# Antibody Fv variants against the bacterial toxin RelE

RelE target sequence: MHIIKPRTIREYERQHPDARASLEDWLIKVKAAKWDDISDVRQTFNRADPVVLQDGETVTVFNISGNKYRLITTVRYRKKKVFILMLLTHAEYSKETWKDQLCKPR

Starting Fv, with each chain numbered sequentially: VH: QVQLQQPGAELVQPGTSVRLSCKASGYTSRLHLFHWVKQRPGQGLEWIGEIFHYSGDTNYNEKFKTKATLTVDKSSSTAYMQLSSLTSEDSAVYYCTRSGINDDGFGYWGQGTLVTVSA VL: DIQMTQSPASLSASVGETVTITCRASGNIDNNVAWYQQKQGKSPQLLVYNAKSLADGVPSRFSGSESGTQYSLKINSLQPEDFGSYYCQHEDEDLDTFGSGTKLELK

Predicted structure:
Amino acid sequence: MHIIKPRTIREYERQHPDARASLEDWLIKVKAAKWDDISDVRQTFNRADPVVLQDGETVTVFNISGNKYRLITTVRYRKKKVFILMLLTHAEYSKETWKDQLCKPR
Amino acid sequence: QVQLQQPGAELVQPGTSVRLSCKASGYTSRLHLFHWVKQRPGQGLEWIGEIFHYSGDTNYNEKFKTKATLTVDKSSSTAYMQLSSLTSEDSAVYYCTRSGINDDGFGYWGQGTLVTVSA
Amino acid sequence: DIQMTQSPASLSASVGETVTITCRASGNIDNNVAWYQQKQGKSPQLLVYNAKSLADGVPSRFSGSESGTQYSLKINSLQPEDFGSYYCQHEDEDLDTFGSGTKLELK
């Protein structure tokens, strides 16, 4: 898969040095993978979670450093692209306020 | 209903720049790719490039990499394309179009903006 | 880079006839093919995606098919509203490529 953009992952590593090893592993595995659907994603990362947003759009959530962080992405299977959206702590993820950041202002 | 609104026409002089707008409505998420397509009179369709609304990340057809600059207003669903150093070869209809996250193909089209570069 | 070769460039037919438009890919493209109709003076409209799936609201007289690297759009029992231009499209990782187009004209 083509990751858009690896620089965003490098910024997350700088902000969260304890996530560096897990984010590097994520990058390597995603770059080597060819995913056609969520089933393929789960063969690479068995805990990957597809989350359907209010308007029907889907994001794919990955665990980083066990359960400490959540990496929020959107996967374009036909284009073989993975767009990086956010890296959240478990607490930030559980509040679900991050979903509002993916929508237009009211 | 998803709608893409474009101005109908732009009359411009050679050597200048123009910025075309595409205002999207009828949905709430910012997880969409906007695409731009050129069509000269009596000619086929040419893909110019795409931009991801949420991040502003772009991908261009190499043919248009120095001609077109794609931007997006991250707080709204307005996409922009700037065309630089205009020549008569740039006289065309320019469509904005959108695909969904999981959609195949370009399901939503603007009505296009006719750019006329007058000598 | 994958090249898409669309044929014919133009086609004359009568109402009620069945026509087929073809796009050939230079390599394997995993059915990442869409078909568009463009009527004179209007925007393109999606007819078919993933080679065979009809877009919402498209009449069942339209169908897509594939055989190897050849992709086809078939229009059964042409109606007056079906005359216009047709384009295939391949979506690639970094490049979307349209075919050269087929102008379907009333005979």

All structures and binding effects described here were predicted by computation, and none is an experimental finding.

## CDR-H1 and the CDR3 loops

The first mutant carried heavy Arg30→Lys in CDR-H1, where the arginine hydrogen-bonded to the backbone of target Gln101 and Leu102 and lay against Leu102, Cys103 and Lys104. The replacement was predicted to be harmless, but the parent sequence was retained. Lysine reproduced every contact, suggesting that either long, basic side chain suited this position.

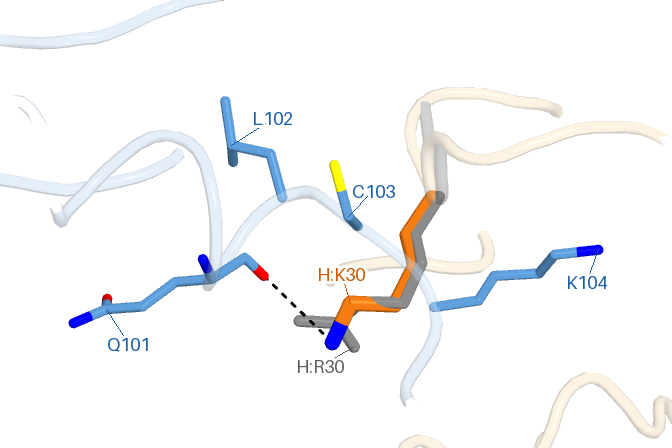
Heavy Arg30→Lys beside target Gln101 to Lys104, with the old side chain in gray, the new one in orange and target residues in blue. The close-ups each come from a single predicted structure, whose polar contacts are dashed; some don't hold up in repeat predictions, and the text doesn't count them.

Heavy Gly100→Asp and Asp103→Gly in CDR-H3 were combined with light Glu93→Asp in CDR-L3. The heavy residues had only grazed target Glu57 and Arg78, respectively, while the glutamate hydrogen-bonded to target His2 and, through its backbone, to Lys81. Predicted affinity was far lower. The shorter light Asp93 kept only the Lys81 bond, neither new heavy residue engaged firmly, and CDR-H1 lost contacts with target Lys104 and Asp55. The pose may have shifted, but no single replacement could be blamed.

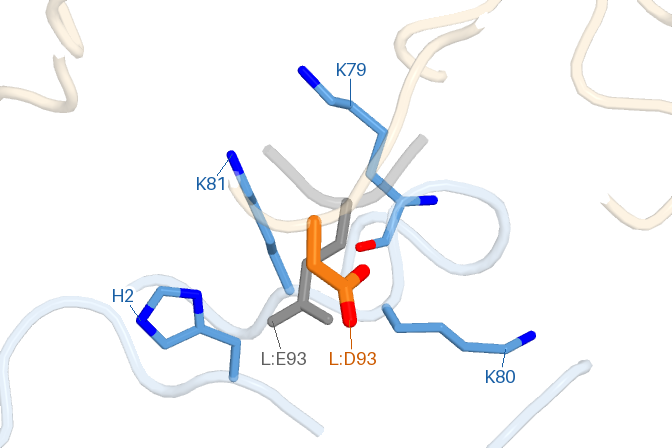
Light Glu93→Asp with target His2, Lys79, Lys80 and Lys81.

Another mutant joined heavy Tyr27→Arg and Ser29→Asp with light Asn32→Leu. The tyrosine had rested on target Lys104 and formed a backbone hydrogen bond to it, the serine had bonded twice to target Asp55, and the asparagine had brushed target Arg78. The set was predicted to diminish binding. Light Leu32 packed on Arg78, but heavy Arg27 sat near target Arg106, heavy Asp29 lost hold of Asp55, and neighboring backbone bonds disappeared. Like-charge repulsion at either heavy position was a plausible cause.

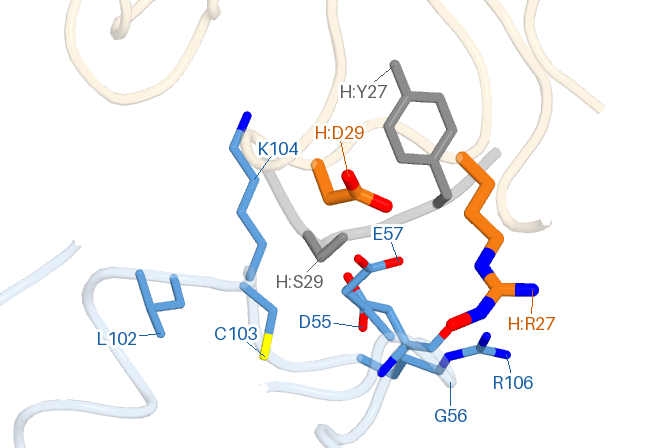
Heavy Tyr27→Arg and Ser29→Asp with target Asp55, Glu57, Lys104 and Arg106.

Heavy Tyr27→Trp changed only the ring lying on target Lys104. This mutant was inferior to the parent sequence by the score. Tryptophan still packed on the lysine but lacked the backbone bond, while heavy Arg30 lost its packing on target Cys103 and the framework residue heavy Ser77 left Lys104. The larger ring may have disturbed the fit along this target loop.

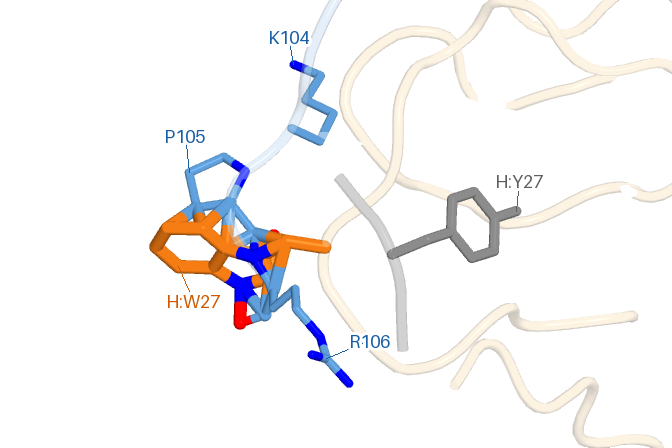
Heavy Tyr27→Trp with target Lys104, Pro105 and Arg106.

Heavy Ile101→Asp altered a CDR-H3 residue in marginal contact with target Glu57. It was predicted to be harmful. Aspartate remained just as peripheral, and heavy Tyr27 stopped packing on target Lys104. An acid near Glu57 may have been unfavorable, although the contacts offered little explanation.

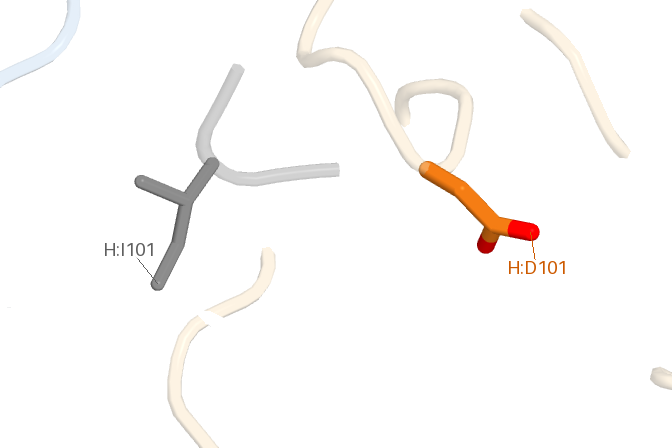
Heavy Ile101→Asp, with the old binder laid onto the new pose and no target residue close enough to draw.

## The heavy-chain loops around target Leu85

Heavy Tyr54→Gly removed a CDR-H2 side chain that hydrogen-bonded to the backbone of target Leu85 and covered Leu85 and Leu102. Predicted affinity fell sharply. Glycine made no lasting contact, and CDR-H1 loosened from target Lys104 and Leu102, although heavy Asp57 gained a salt bridge to target Lys5. The ring had probably anchored the Fv by burying two leucines while satisfying a backbone polar group.

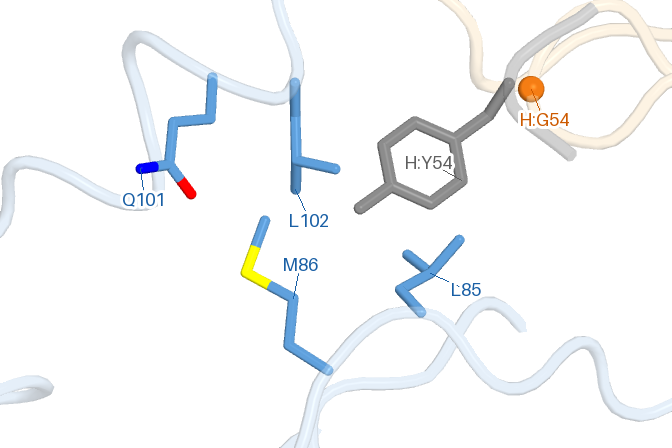
Heavy Tyr54→Gly with target Leu85, Met86, Gln101 and Leu102.

Heavy Leu31→Ile and Leu33→Tyr were tested with light Asp94→Leu. Heavy Leu31 had packed on the same two target leucines and bonded through its backbone to target Arg76. Heavy Leu33 had skimmed target Arg76 and Phe83, and light Asp94 had skimmed target His2. The combination was predicted to diminish binding. Heavy Tyr33 bonded to Arg76 and packed on it and Phe83, whereas light Leu94 stayed peripheral. Heavy Ile31 lay against target Glu57, Thr74 and Leu85, losing Leu102 and the Arg76 bond, and heavy Phe52 left Leu85. Poorer hydrophobic packing may have outweighed the gains.

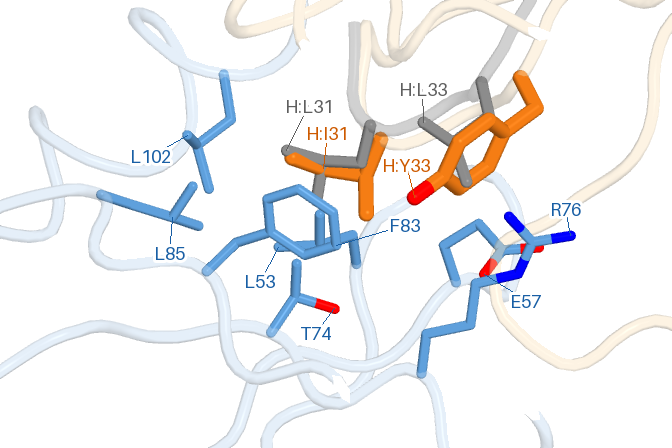
Heavy Leu31→Ile and Leu33→Tyr with target Glu57, Thr74, Arg76, Phe83, Leu85 and Leu102.

Heavy Leu31→Tyr and light Asp94→Met revisited the position over the target leucines and the one near target His2. Together they were predicted to be very harmful. No reliable pose emerged, so new contacts could not be assigned. Tyrosine may have been too bulky for the leucine's site, but this mutant, like the preceding one, also removed an acid from CDR-L3.

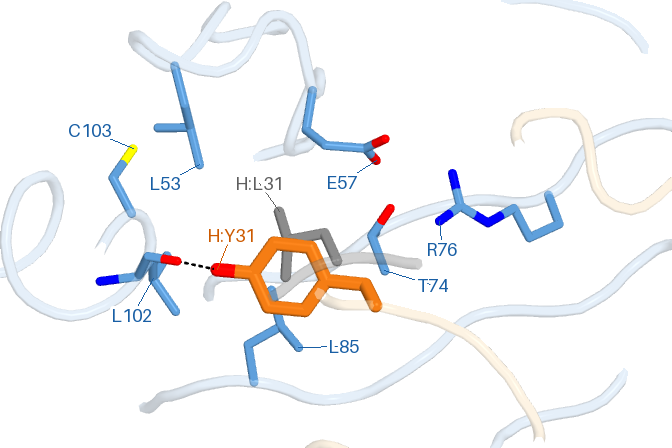
Heavy Leu31→Tyr with target Leu53, Glu57, Arg76, Leu85 and Leu102.

Heavy Ser29→Phe, Phe52→Lys and Asn59→Gln were introduced together. The serine had bonded to target Asp55, the CDR-H2 phenylalanine had covered target Thr74, Phe83 and Leu85, and the asparagine had just reached target Lys81. By the score, the mutant was greatly inferior, and its placement on RelE was uncertain. Putting a charge on a largely nonpolar strand surface and removing the hydroxyl beside Asp55 were both possible causes.

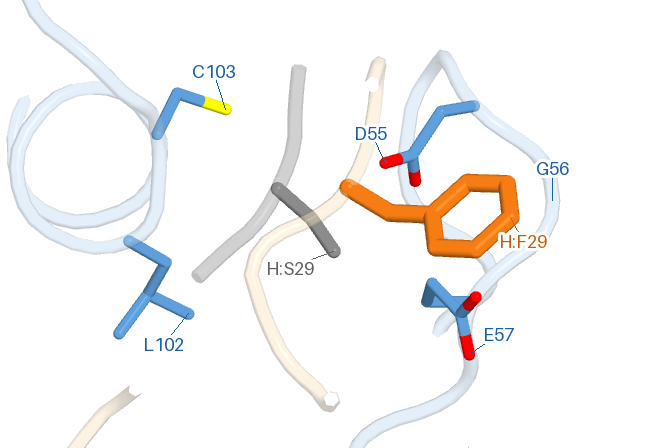
Heavy Ser29→Phe near target Asp55, Gly56 and Glu57, with the mutant laid onto the parent's pose.

Heavy Tyr54→Trp enlarged the ring that covered target Leu85 and Leu102 and bonded to the Leu85 backbone. Predicted affinity was about unchanged, and the parent sequence was kept. Tryptophan preserved these contacts and also reached target Met86 and Gln101, while CDR-H1 traded contacts with target Lys104 and Cys103 for Gln54. An aromatic hydrogen-bond donor appeared to suit the site, with no benefit from extra area.

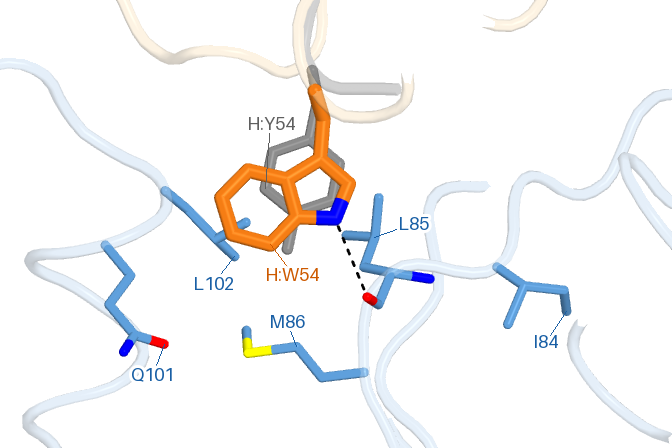
Heavy Tyr54→Trp with target Ile84, Leu85, Met86, Gln101 and Leu102.

## The acidic patch at target Asp55 and Glu57

Heavy Ile101→Tyr replaced the residue that grazed target Glu57. It was predicted to be neutral and was not carried forward. Tyrosine bonded to the backbone of target Asp55 and lay along Asp55, Gly56 and Glu57. The position evidently had room for a large uncharged group, but the new contacts may have been too exposed to add much.

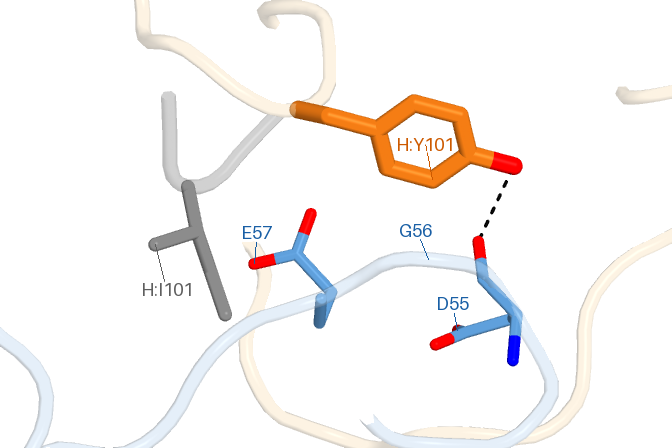
Heavy Ile101→Tyr with target Asp55, Gly56 and Glu57, with the old binder laid onto the new pose.

Heavy Ser29→Thr added a methyl group to the residue whose backbone and hydroxyl both bonded to target Asp55. The replacement was predicted to boost binding, and this mutant became the parent sequence. Threonine kept both bonds and also packed on Asp55, while heavy Thr28 gained bonds to target Gln54 and Asp55. The branched side chain probably filled a small gap and steadied the loop without giving up the hydroxyl.

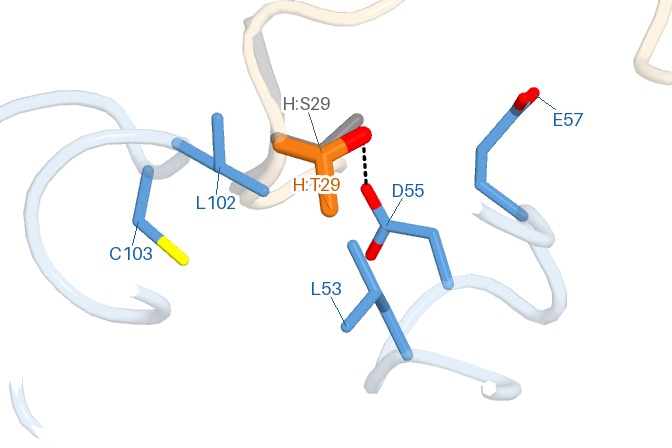
Heavy Ser29→Thr with target Leu53, Asp55, Glu57, Leu102 and Cys103.

## The surface from target Arg76 to Phe83

Heavy Asp103→His was combined with light Asn32→Asp and Glu93→Pro. In the new parent, heavy Asp103 formed a salt bridge with target Arg76 and packed on Arg78 and Lys79. Light Asn32 bonded to Arg78, and the light Glu93 backbone bonded to target Lys81. The trio was predicted to be harmless, with no net gain, and was set aside. Light Asp32 formed a salt bridge with Arg78, and light Pro93 kept the Lys81 bond while packing on target His2, Lys79 and Lys80. Heavy His103 only brushed Arg76, and heavy Asn102 picked up bonds to target Gly56 and Thr58. Gains and losses may have canceled.

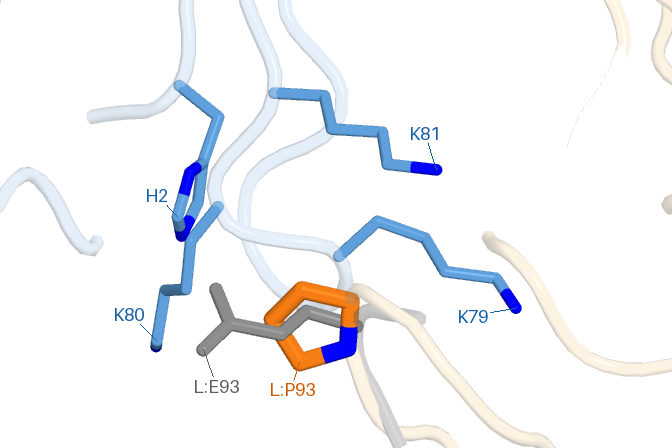
Light Glu93→Pro with target His2, Lys79, Lys80 and Lys81.

Heavy Asp57→Tyr in CDR-H2 was paired with light Asn31→Asp in CDR-L1. The aspartate had packed on target Ile4 and Lys5 and formed a salt bridge with the latter, whereas the asparagine had no consistent partner. Predicted affinity was higher, and both replacements entered the parent sequence. Heavy Tyr57 gave up the salt bridge but extended the packing to target Phe83. Light Asp31 made no stable contact, while light Asp94 gained a salt bridge to target Lys81. Better nonpolar burial and added negative charge near this basic surface could each have contributed.

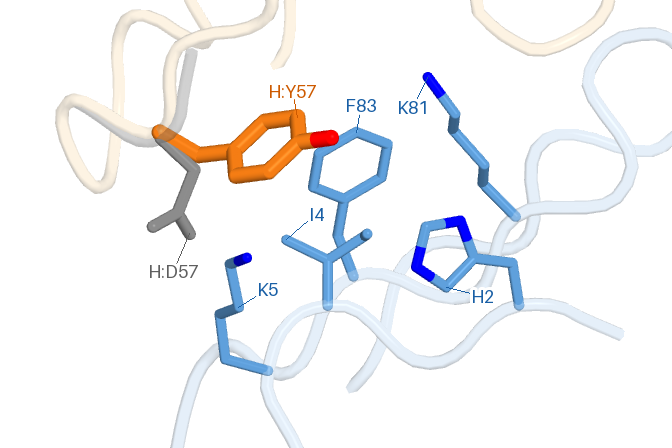
Heavy Asp57→Tyr with target His2, Ile4, Lys5, Lys81 and Phe83.

Heavy His32→Phe, Leu33→Phe and Ile101→Val followed. The histidine had bonded to and packed on target Glu57, the leucine had grazed target Phe83, and the isoleucine now lay against target Gly56 and Glu57. The set was predicted to be helpful and was carried forward. Heavy Phe32 had no steady partner, but heavy Phe33 packed on target Arg76 and Phe83, and the heavy Val101 backbone bonded to Glu57. Heavy Glu50 gained a salt bridge to Arg76, and heavy Tyr57 a bond to target Lys81, while heavy Thr28 lost its bonds to target Gln54 and Asp55. Fuller coverage of the strands may have helped, though a ring at heavy position 33 had also appeared in an inferior mutant.

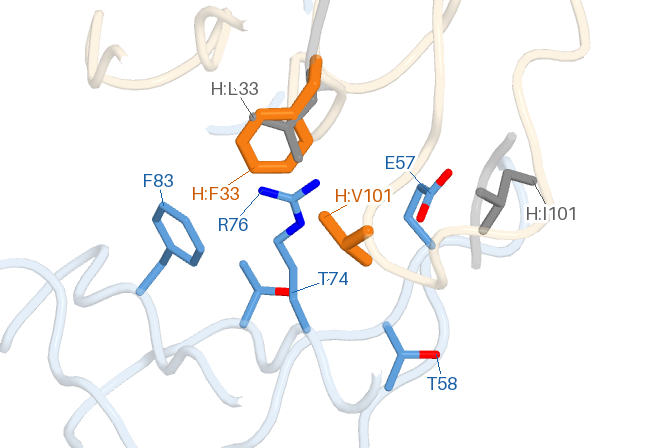
Heavy Ile101→Val and Leu33→Phe with target Glu57, Thr58, Thr74, Arg76 and Phe83, with the old binder laid onto the new pose.

## The interface as a whole

The best design carried heavy Ser29→Thr, His32→Phe, Leu33→Phe, Asp57→Tyr and Ile101→Val, together with light Asn31→Asp. Its predicted affinity was far higher than that of the starting Fv, and its interface was modelled with confidence.

Final sequence: VH: QVQLQQPGAELVQPGTSVRLSCKASGYTTRLFFFHWVKQRPGQGLEWIGEIFHYSGYTNYNEKFKTKATLTVDKSSSTAYMQLSSLTSEDSAVYYCTRSGVNDDGFGYWGQGTLVTVSA VL: DIQMTQSPASLSASVGETVTITCRASGNIDDNVAWYQQKQGKSPQLLVYNAKSLADGVPSRFSGSESGTQYSLKINSLQPEDFGSYYCQHEDEDLDTFGSGTKLELK

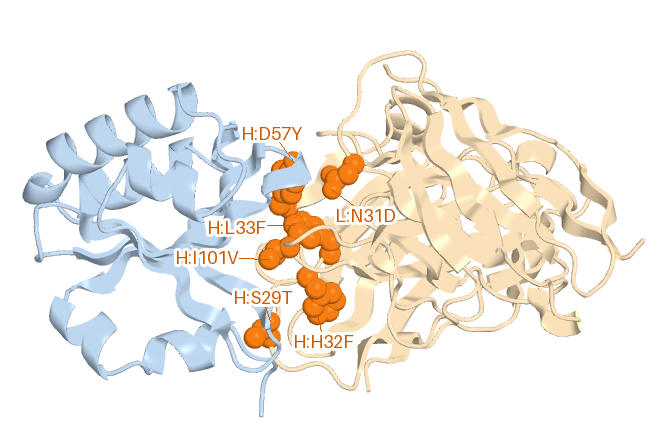
The final complex, with the target in pale blue, the binder in pale orange and side chains that differ from the start as orange spheres.

The predictions favored nonpolar cover for target Ile4, Phe83, Leu85 and Leu102, supplied by heavy Leu31, Phe33, Phe52, Tyr54 and Tyr57. Heavy position 54 called for an aromatic hydrogen-bond donor, either tyrosine or tryptophan. Along target Gln101 to Lys104, CDR-H1 did best with tyrosine at 27 and either arginine or lysine at 30. Target Asp55 was best met by a small hydroxyl residue at heavy 29, preferably threonine. Acids complemented the basic stretch: in the final model, heavy Glu50 and Asp103 paired with target Arg76, and light Asp31, Asp96 and Asp94 with target Arg78, Lys79 and Lys81, respectively.

The predictions argued against glycine at heavy 54, tryptophan at heavy 27 and aspartate at heavy 101. With less certainty, because these changes came in groups, they also disfavored arginine at heavy 27, an acid or a ring at heavy 29, lysine at heavy 52, and replacing heavy Leu31 or light Asp94.